The target was a DUF6916 domain-containing protein from a Chloroflexota bacterium: MSDDLTRDTFAPHIGTRFAVTSASTTAVELELVEVTDIGDGNRGLNFRLLFRGPRETTLGQGTVELEHPEIGAVALFIVPVGADPAGVQYEVVFNRLPLQR

The starting binder was an antibody Fv: VH: DVQLQESGPSLVKPSQTLSLTCSVTGDSSSIVWLSWIRKFPGNRLEYMGYVFTNGNTEYNPSLKSRISITRDTSKNQYYLDLNSVTTEDTATYYCANENGDYWGQGTLVTVSA VL: DIVLTQSPATLSVTPGNSVSLSCRASQSVEDYLHWYQQKSHESPRLLIKYASTLESGIPSRFRGRGRGTRFRLSINSVETEDFGMYFCQQLYEFPETFGGGTKLEIK

Here is the predicted structure of the unmutated complex.
Amino acid sequence: MSDDLTRDTFAPHIGTRFAVTSASTTAVELELVEVTDIGDGNRGLNFRLLFRGPRETTLGQGTVELEHPEIGAVALFIVPVGADPAGVQYEVVFNRLPLQR
Amino acid sequence: DVQLQESGPSLVKPSQTLSLTCSVTGDSSSIVWLSWIRKFPGNRLEYMGYVFTNGNTEYNPSLKSRISITRDTSKNQYYLDLNSVTTEDTATYYCANENGDYWGQGTLVTVSA
Amino acid sequence: DIVLTQSPATLSVTPGNSVSLSCRASQSVEDYLHWYQQKSHESPRLLIKYASTLESGIPSRFRGRGRGTRFRLSINSVETEDFGMYFCQQLYEFPETFGGGTKLEIK
């Protein structure tokens, strides 16, 4: 399932919100704010997502379940990486080895 | 729930490095970032800086050349190093989580010759 | 740095009366302002988050109001356990800063 996720899964949805379904609070949403390549991008397999969530309801490092109207359900491992008045930033990293041959 | 506790020396000589540890017990994965705050004699509080779970830091500019905040995830510990201390660094030092709902008990550090 | 000015520095009150404590910011902090209580020899205790949200476990006699540069903490019918120091903290801009505190003491 996670092998199906690529940069192109997420890039069209920058600026949209993902609902957190794994927390007991149903009001928490994360906004996808950035999708960037890692290295040469490994044909869309190596990329970083940056999400923004609310300051008042923070998420710890770990796997969260998210729902998006277009993408559907996904499980992503988030890492909190910064904060500002607009919110807390969370990073998701996909870093796969290139196929040999 | 999370519990925080500061530890380290209570007396440091001027020009030395003040080194403190914040130990986290309970649900340590719920910490989003860990802050160090100090309270001077006379009840003035100063926010010193913080570190995120990925190691990213922000330091108060007034301390930036002297402060280092680090962590060891295998030990659930966070560290404060403050270099080149003077008597003006005498304070009670606290660690706290991101929203300030968990604080350590505080540790008084006196800087004296 | 954003300066927070708390007033009064000391407030003497008879238990049962109501009080209001002021915190003013040198520039807008929107609603990114917390209130803490600190009793002698204790750590700060979070009372109010984001100007007006009561922290879990804090009595409803505590109420926060304000936005921008002017904030108030009200305590309706002060109880003997409420005496101590009160601090405001802004979280709008790093470095986060604290007010100088208001001492609430028995009259």

The site combined the target's strand residues V79 to A83 and V88 with loop residues R55, E56, T58 to Q61 and P85. Antibody residues are marked HC (heavy chain) or LC (light chain), unmarked residues belong to the target, and numbering is sequential along each chain. All structures and outcomes here were computed, and only experiments could confirm them.

The first candidate changed LC Y to I at position 32 and LC Y to F at position 92. Both tyrosines rested on P85, and LC Y32 also hydrogen-bonded to its backbone and lay against R55. Predicted binding hardly moved, so the start remained the running best. Both replacements only grazed P85, a loss of contact that did not explain the even result.

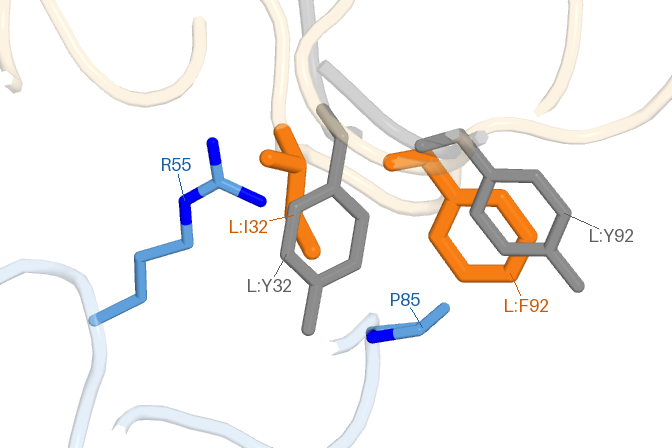
LC Y to I at 32 and Y to F at 92, with old side chains gray, new ones orange, and target R55 and P85 blue. Dashes in these pictures mark polar contacts in a single prediction; the description keeps to bonds found in a majority of the models.

Next came HC V to A at 32, HC F to L at 52 and LC L to S at 91. The valine had touched T58 and P80, the phenylalanine had covered P80 through A83, and the leucine's backbone had hydrogen-bonded to R55. The calculation strongly disfavored the set and gave no reliable pose. Shrinking three hydrophobic side chains may have removed too much packing.

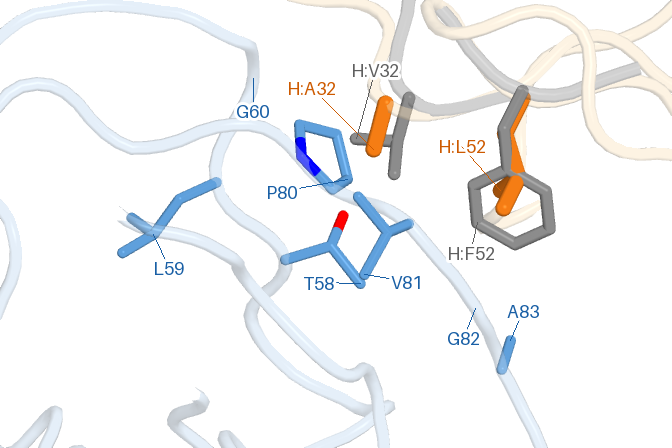
HC F to L at 52 and V to A at 32, near target T58 and P80 through A83.

HC F to L at 52 was then paired with LC Y to F at 32, altering the ring over the strand and the ring against R55 and P85. This was expected to hurt. The binding geometry was uncertain, though leucine plausibly covered the strand less well than a flat ring.

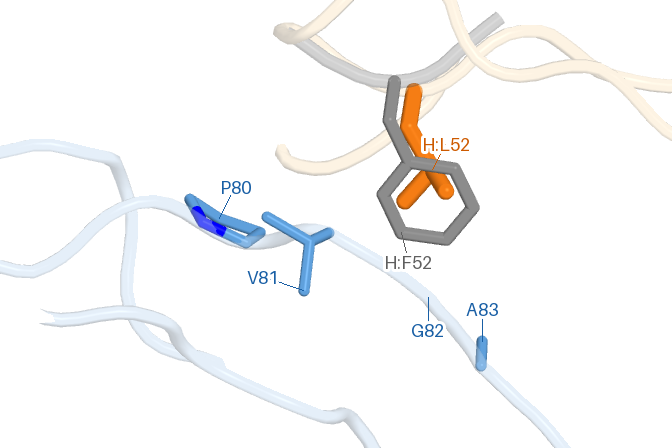
HC F to L at 52, beside target P80 through A83.

Another candidate combined HC S to N at 29, HC N to M at 56 and LC Y to R at 50. The serine had brushed G60, the asparagine had hydrogen-bonded to the V81 backbone, and the tyrosine had lain against R55 and E56, bonding to the R55 backbone. The trio was computed to be unfavorable, with no dependable structure. Methionine could not supply asparagine's hydrogen bond, and arginine may have been repelled by R55.

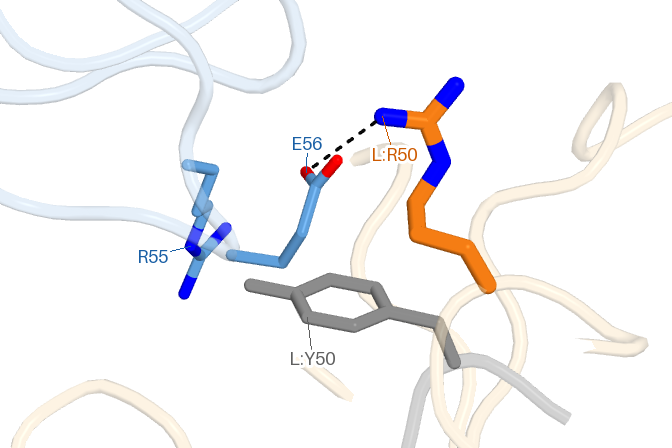
LC Y to R at 50, beside target R55 and E56.

HC S to T at 29 and LC Y to H at 32 revisited the serine near G60 and the tyrosine on R55 and P85. The calculation was indifferent, and neither was kept. Threonine still skimmed G60, while histidine only just reached P85. New packing between HC T53 and Q61 may have offset that loss.

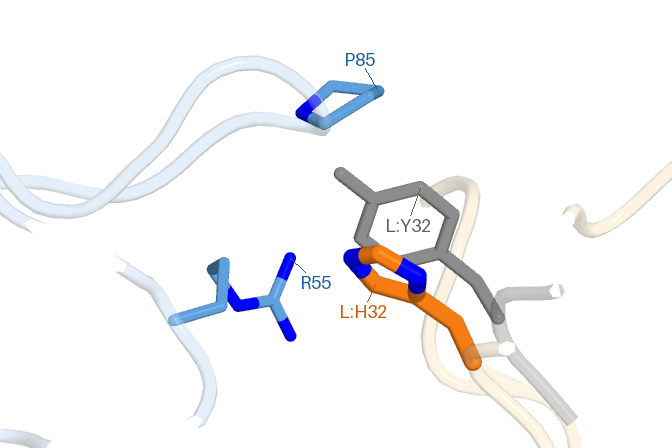
LC Y to H at 32, with target R55 and P85.

HC N to S at 54, where asparagine had leaned on V81, came with LC Y to F at 32, against R55 and P85. This pair was predicted to boost binding greatly and became the running best. Phenylalanine kept both packing partners without the hydrogen bond, and serine sat lightly against V79, P80 and V81. The smaller residue perhaps fitted the strand more easily, but neither mutation was tested alone.

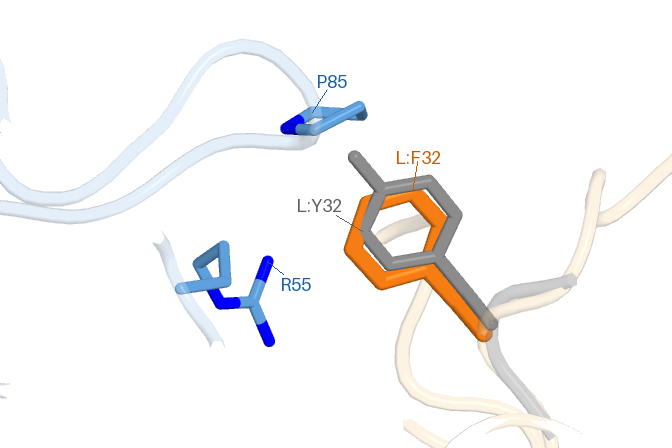
LC Y to F at 32, with target R55 and P85.

Onto that design went HC V to A at 32, HC T to V at 53, HC E to D at 98 and LC L to D at 91. The valine had packed against T58 and P80, the threonine had grazed Q61 and P80, the glutamate had brushed T58, and the leucine's backbone had bonded to R55. The candidate was superior by the score, and all four were carried forward. LC D91 added a salt bridge to R55, HC D98 hydrogen-bonded to T58, HC V53 met Q61 and HC A32 kept P80, while HC W33 gained packing on T58 and V88. Pairing an acid with the arginine probably contributed.

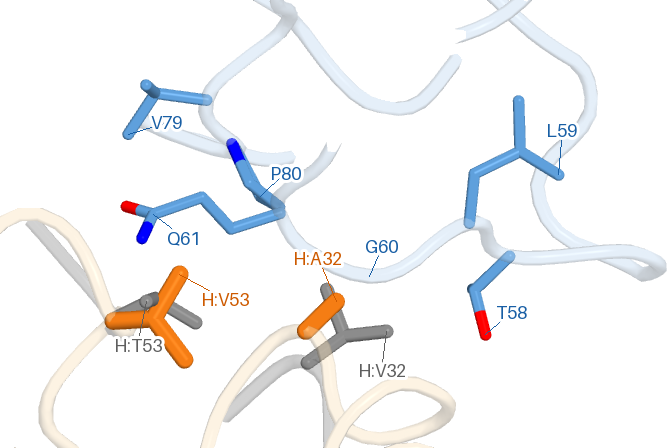
HC V to A at 32 and T to V at 53, near target T58, Q61 and P80.

HC S to I at 30, LC F to M at 94 and LC E to Y at 96 lay at the margins: the serine had skimmed G60, and the others had no lasting contact. The calculation favored them, giving a new running best. HC I30 grazed G60, LC Y96 grazed R55 and LC M94 stayed clear, so the contacts offered little explanation.

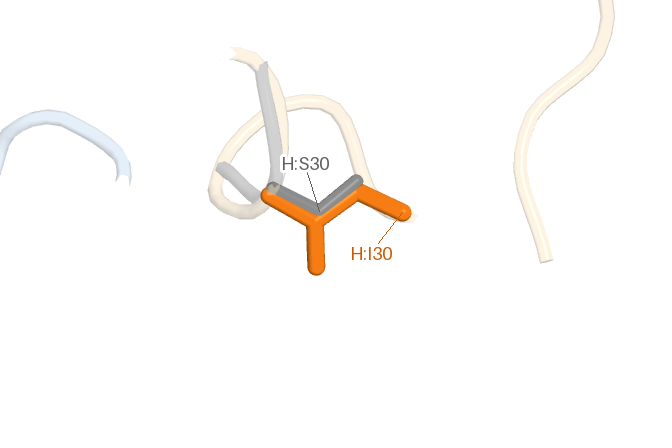
HC S to I at 30, with no target residue near enough to draw.

The following candidate changed HC I to Y at 30, HC F to L at 52, HC N to S at 99 and LC Y to N at 50. These had respectively brushed G60, covered P80 through A83, hydrogen-bonded to T58 and held R55 and E56. Binding was predicted to diminish sharply. HC Y30 and HC S99 made no stable contact, HC L52 missed A83, and LC N50 kept only E56. Those losses apparently outweighed a new backbone hydrogen bond between HC S29 and G60.

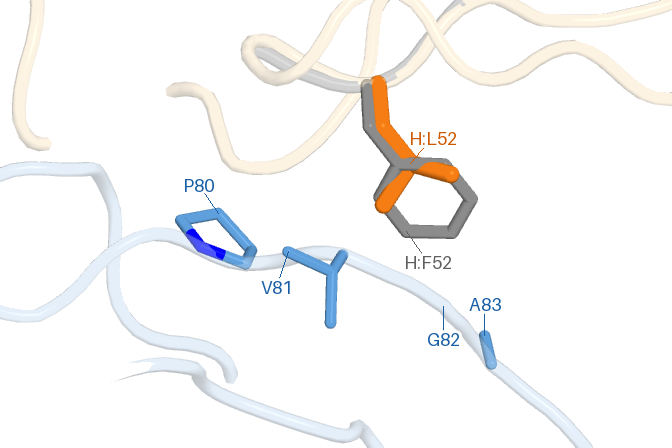
HC F to L at 52, over target P80 through A83.

HC V to Y at 53 and HC N to K at 56 joined LC D to H at 91 and LC Y to D at 92. The old residues had engaged Q61, the V81 backbone, R55 and P85, in that order. The result was far inferior by the score and could not be placed confidently. Giving up the salt bridge and the ring on P85 was one plausible cost.

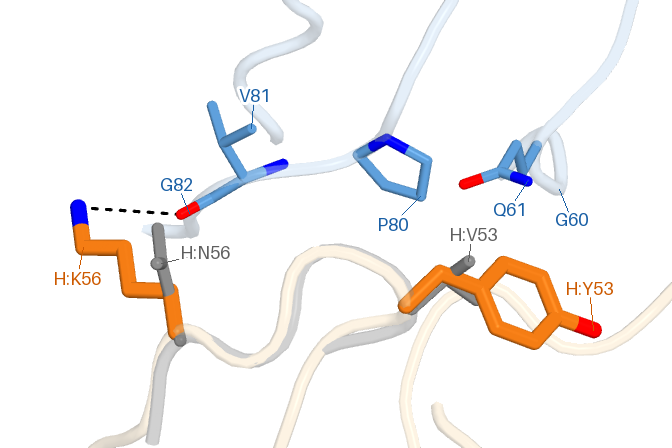
HC V to Y at 53 and N to K at 56, near target Q61 and V81.

Then came HC A to G at 32, HC F to M at 52, LC F to A at 32 and LC D to L at 91. Both HC residues had touched P80, the phenylalanine reaching on to A83, while the LC pair had provided packing on R55 and P85 and the salt bridge. This was computed to be highly unfavorable. No trustworthy pose emerged, but removing two rings and a charge likely undermined both parts of the site.

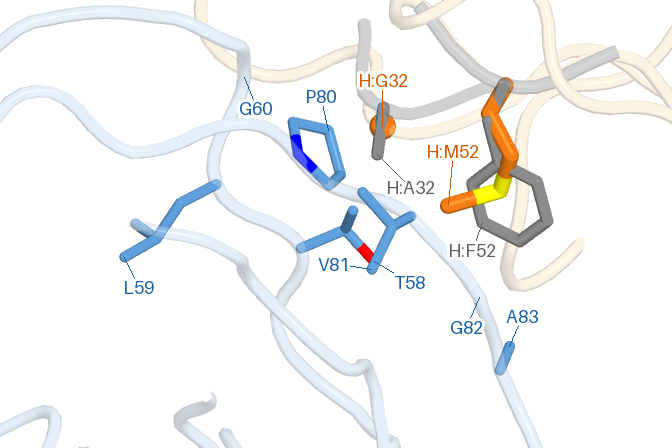
HC F to M at 52 and A to G at 32, near target T58 and P80 through A83.

One candidate restored starting residues: HC S to N at 54, HC D to E at 98, LC D to L at 91 and LC M to F at 94. The first three had contacted V81, T58 and R55, and the methionine nothing consistently. The reversal was expected to hurt. HC N54 and HC E98 kept their partners and LC F94 stayed clear, but LC L91 retained only the backbone bond. The missing salt bridge probably mattered, as may HC W33 losing T58 and V88, and HC N99 losing T58.

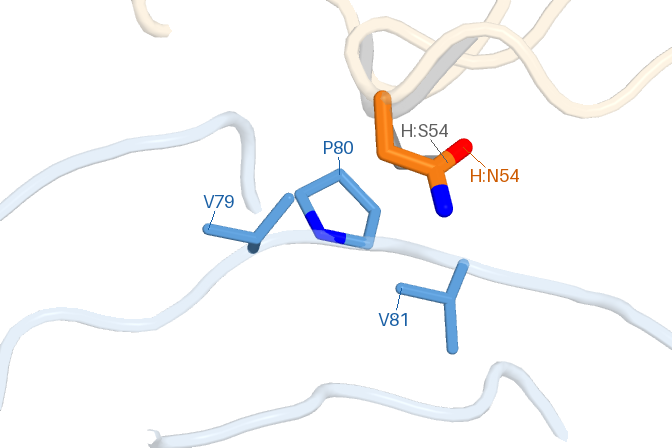
HC S to N at 54, beside target V79, P80 and V81.

HC W to M at 33 replaced a ring spanning T58, A83 and V88, and HC S to V at 54 replaced a contact with V81. The pair was heavily disfavored by the calculation. Valine reached V79 and V81, but methionine found no steady partner, HC F52 lost A83, and HC N99 lost its bond to T58. A flexible chain seemed a poor substitute for the broad indole.

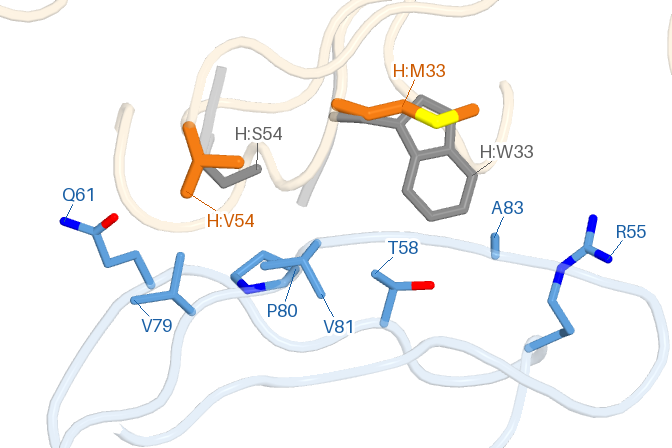
HC S to V at 54 and W to M at 33, near target T58, V81 and A83.

HC Y to L at 50 and HC V to T at 53 altered a faint contact with A83 and a firmer one with Q61. These were expected to help, and the candidate became the running best. Leucine made no lasting contact, and threonine skimmed Q61, V79 and P80. Although HC N99 lost its bond to T58, HC S54 gained a backbone-to-backbone hydrogen bond with P80, suggesting that the loop had settled better against the strand.

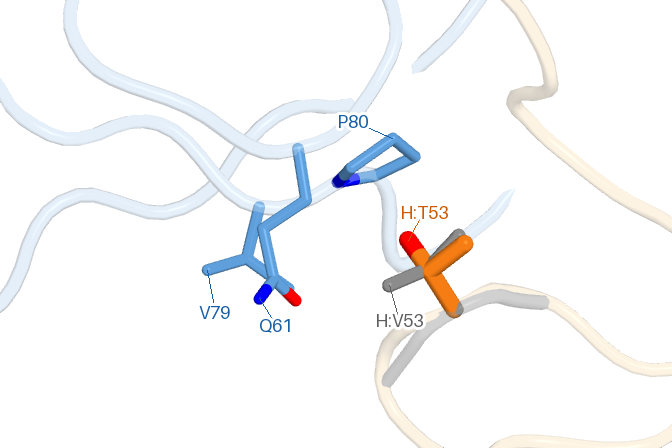
HC V to T at 53, with target Q61, V79 and P80.

LC F to Q at 32 and LC Y to F at 92 changed the two rings on P85, the first of which also lay against R55. They were predicted to diminish binding. LC F92 held on to P85, whereas glutamine barely reached either partner, making the lost ring the likelier cause.

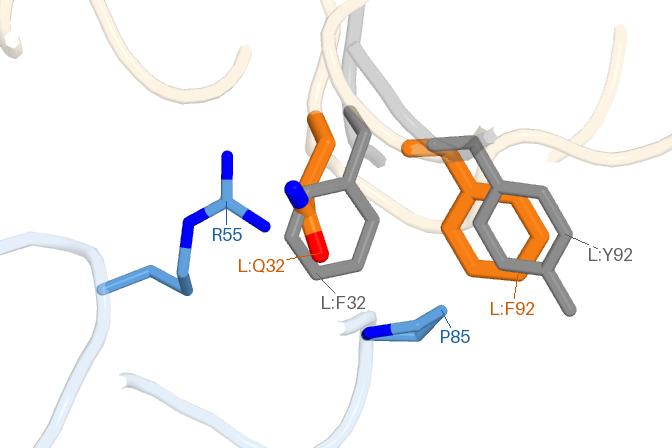
LC F to Q at 32 and Y to F at 92, with target R55 and P85.

HC S to L at 29, where serine had grazed G60 and Q61, accompanied LC D to H at 91, the salt-bridge partner of R55. The calculation strongly disfavored this candidate and left its pose unresolved. A mostly neutral histidine presumably could not replace the acid.

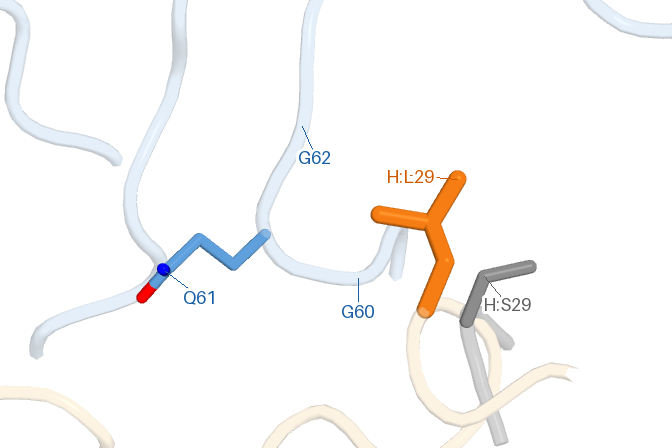
HC S to L at 29, near target G60, Q61 and G62.

The best design overall was therefore the one that introduced HC L50 and restored HC T53: VH: DVQLQESGPSLVKPSQTLSLTCSVTGDSSIIAWLSWIRKFPGNRLEYMGLVFTSGNTEYNPSLKSRISITRDTSKNQYYLDLNSVTTEDTATYYCANDNGDYWGQGTLVTVSA VL: DIVLTQSPATLSVTPGNSVSLSCRASQSVEDFLHWYQQKSHESPRLLIKYASTLESGIPSRFRGRGRGTRFRLSINSVETEDFGMYFCQQDYEMPYTFGGGTKLEIK

It differed from the start at HC I30, HC A32, HC L50, HC S54, HC D98, LC F32, LC D91, LC M94 and LC Y96. It was far superior by the score, with a confidently modelled interface.

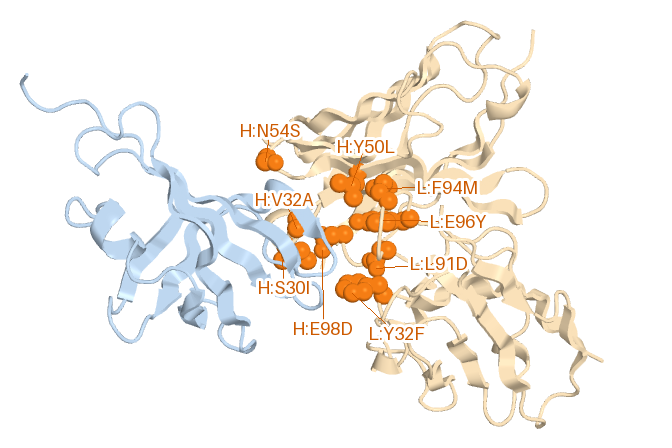
The whole final complex, with the target pale blue, the binder pale orange and side chains that differ from the start as orange spheres.

On the target's strands, the predictions favored broad aromatic side chains: HC F52 across P80 to A83, and HC W33 against T58, A83 and V88. Around these they favored compact residues, with HC A32 on P80, HC S54 and HC N56 hydrogen-bonding to the strand backbone, and HC D98 bonding to T58. In the loops, they favored an acid at LC 91 to pair with R55, flanked by rings: LC F32 on R55 and P85, LC Y50 on R55 and E56, and LC Y92 on P85.

Because mutations always came in groups, these individual preferences remained inferences. Still, every candidate that replaced HC F52, HC W33, HC N56, LC Y50 or LC D91 was predicted to bind less well, making those the changes to avoid.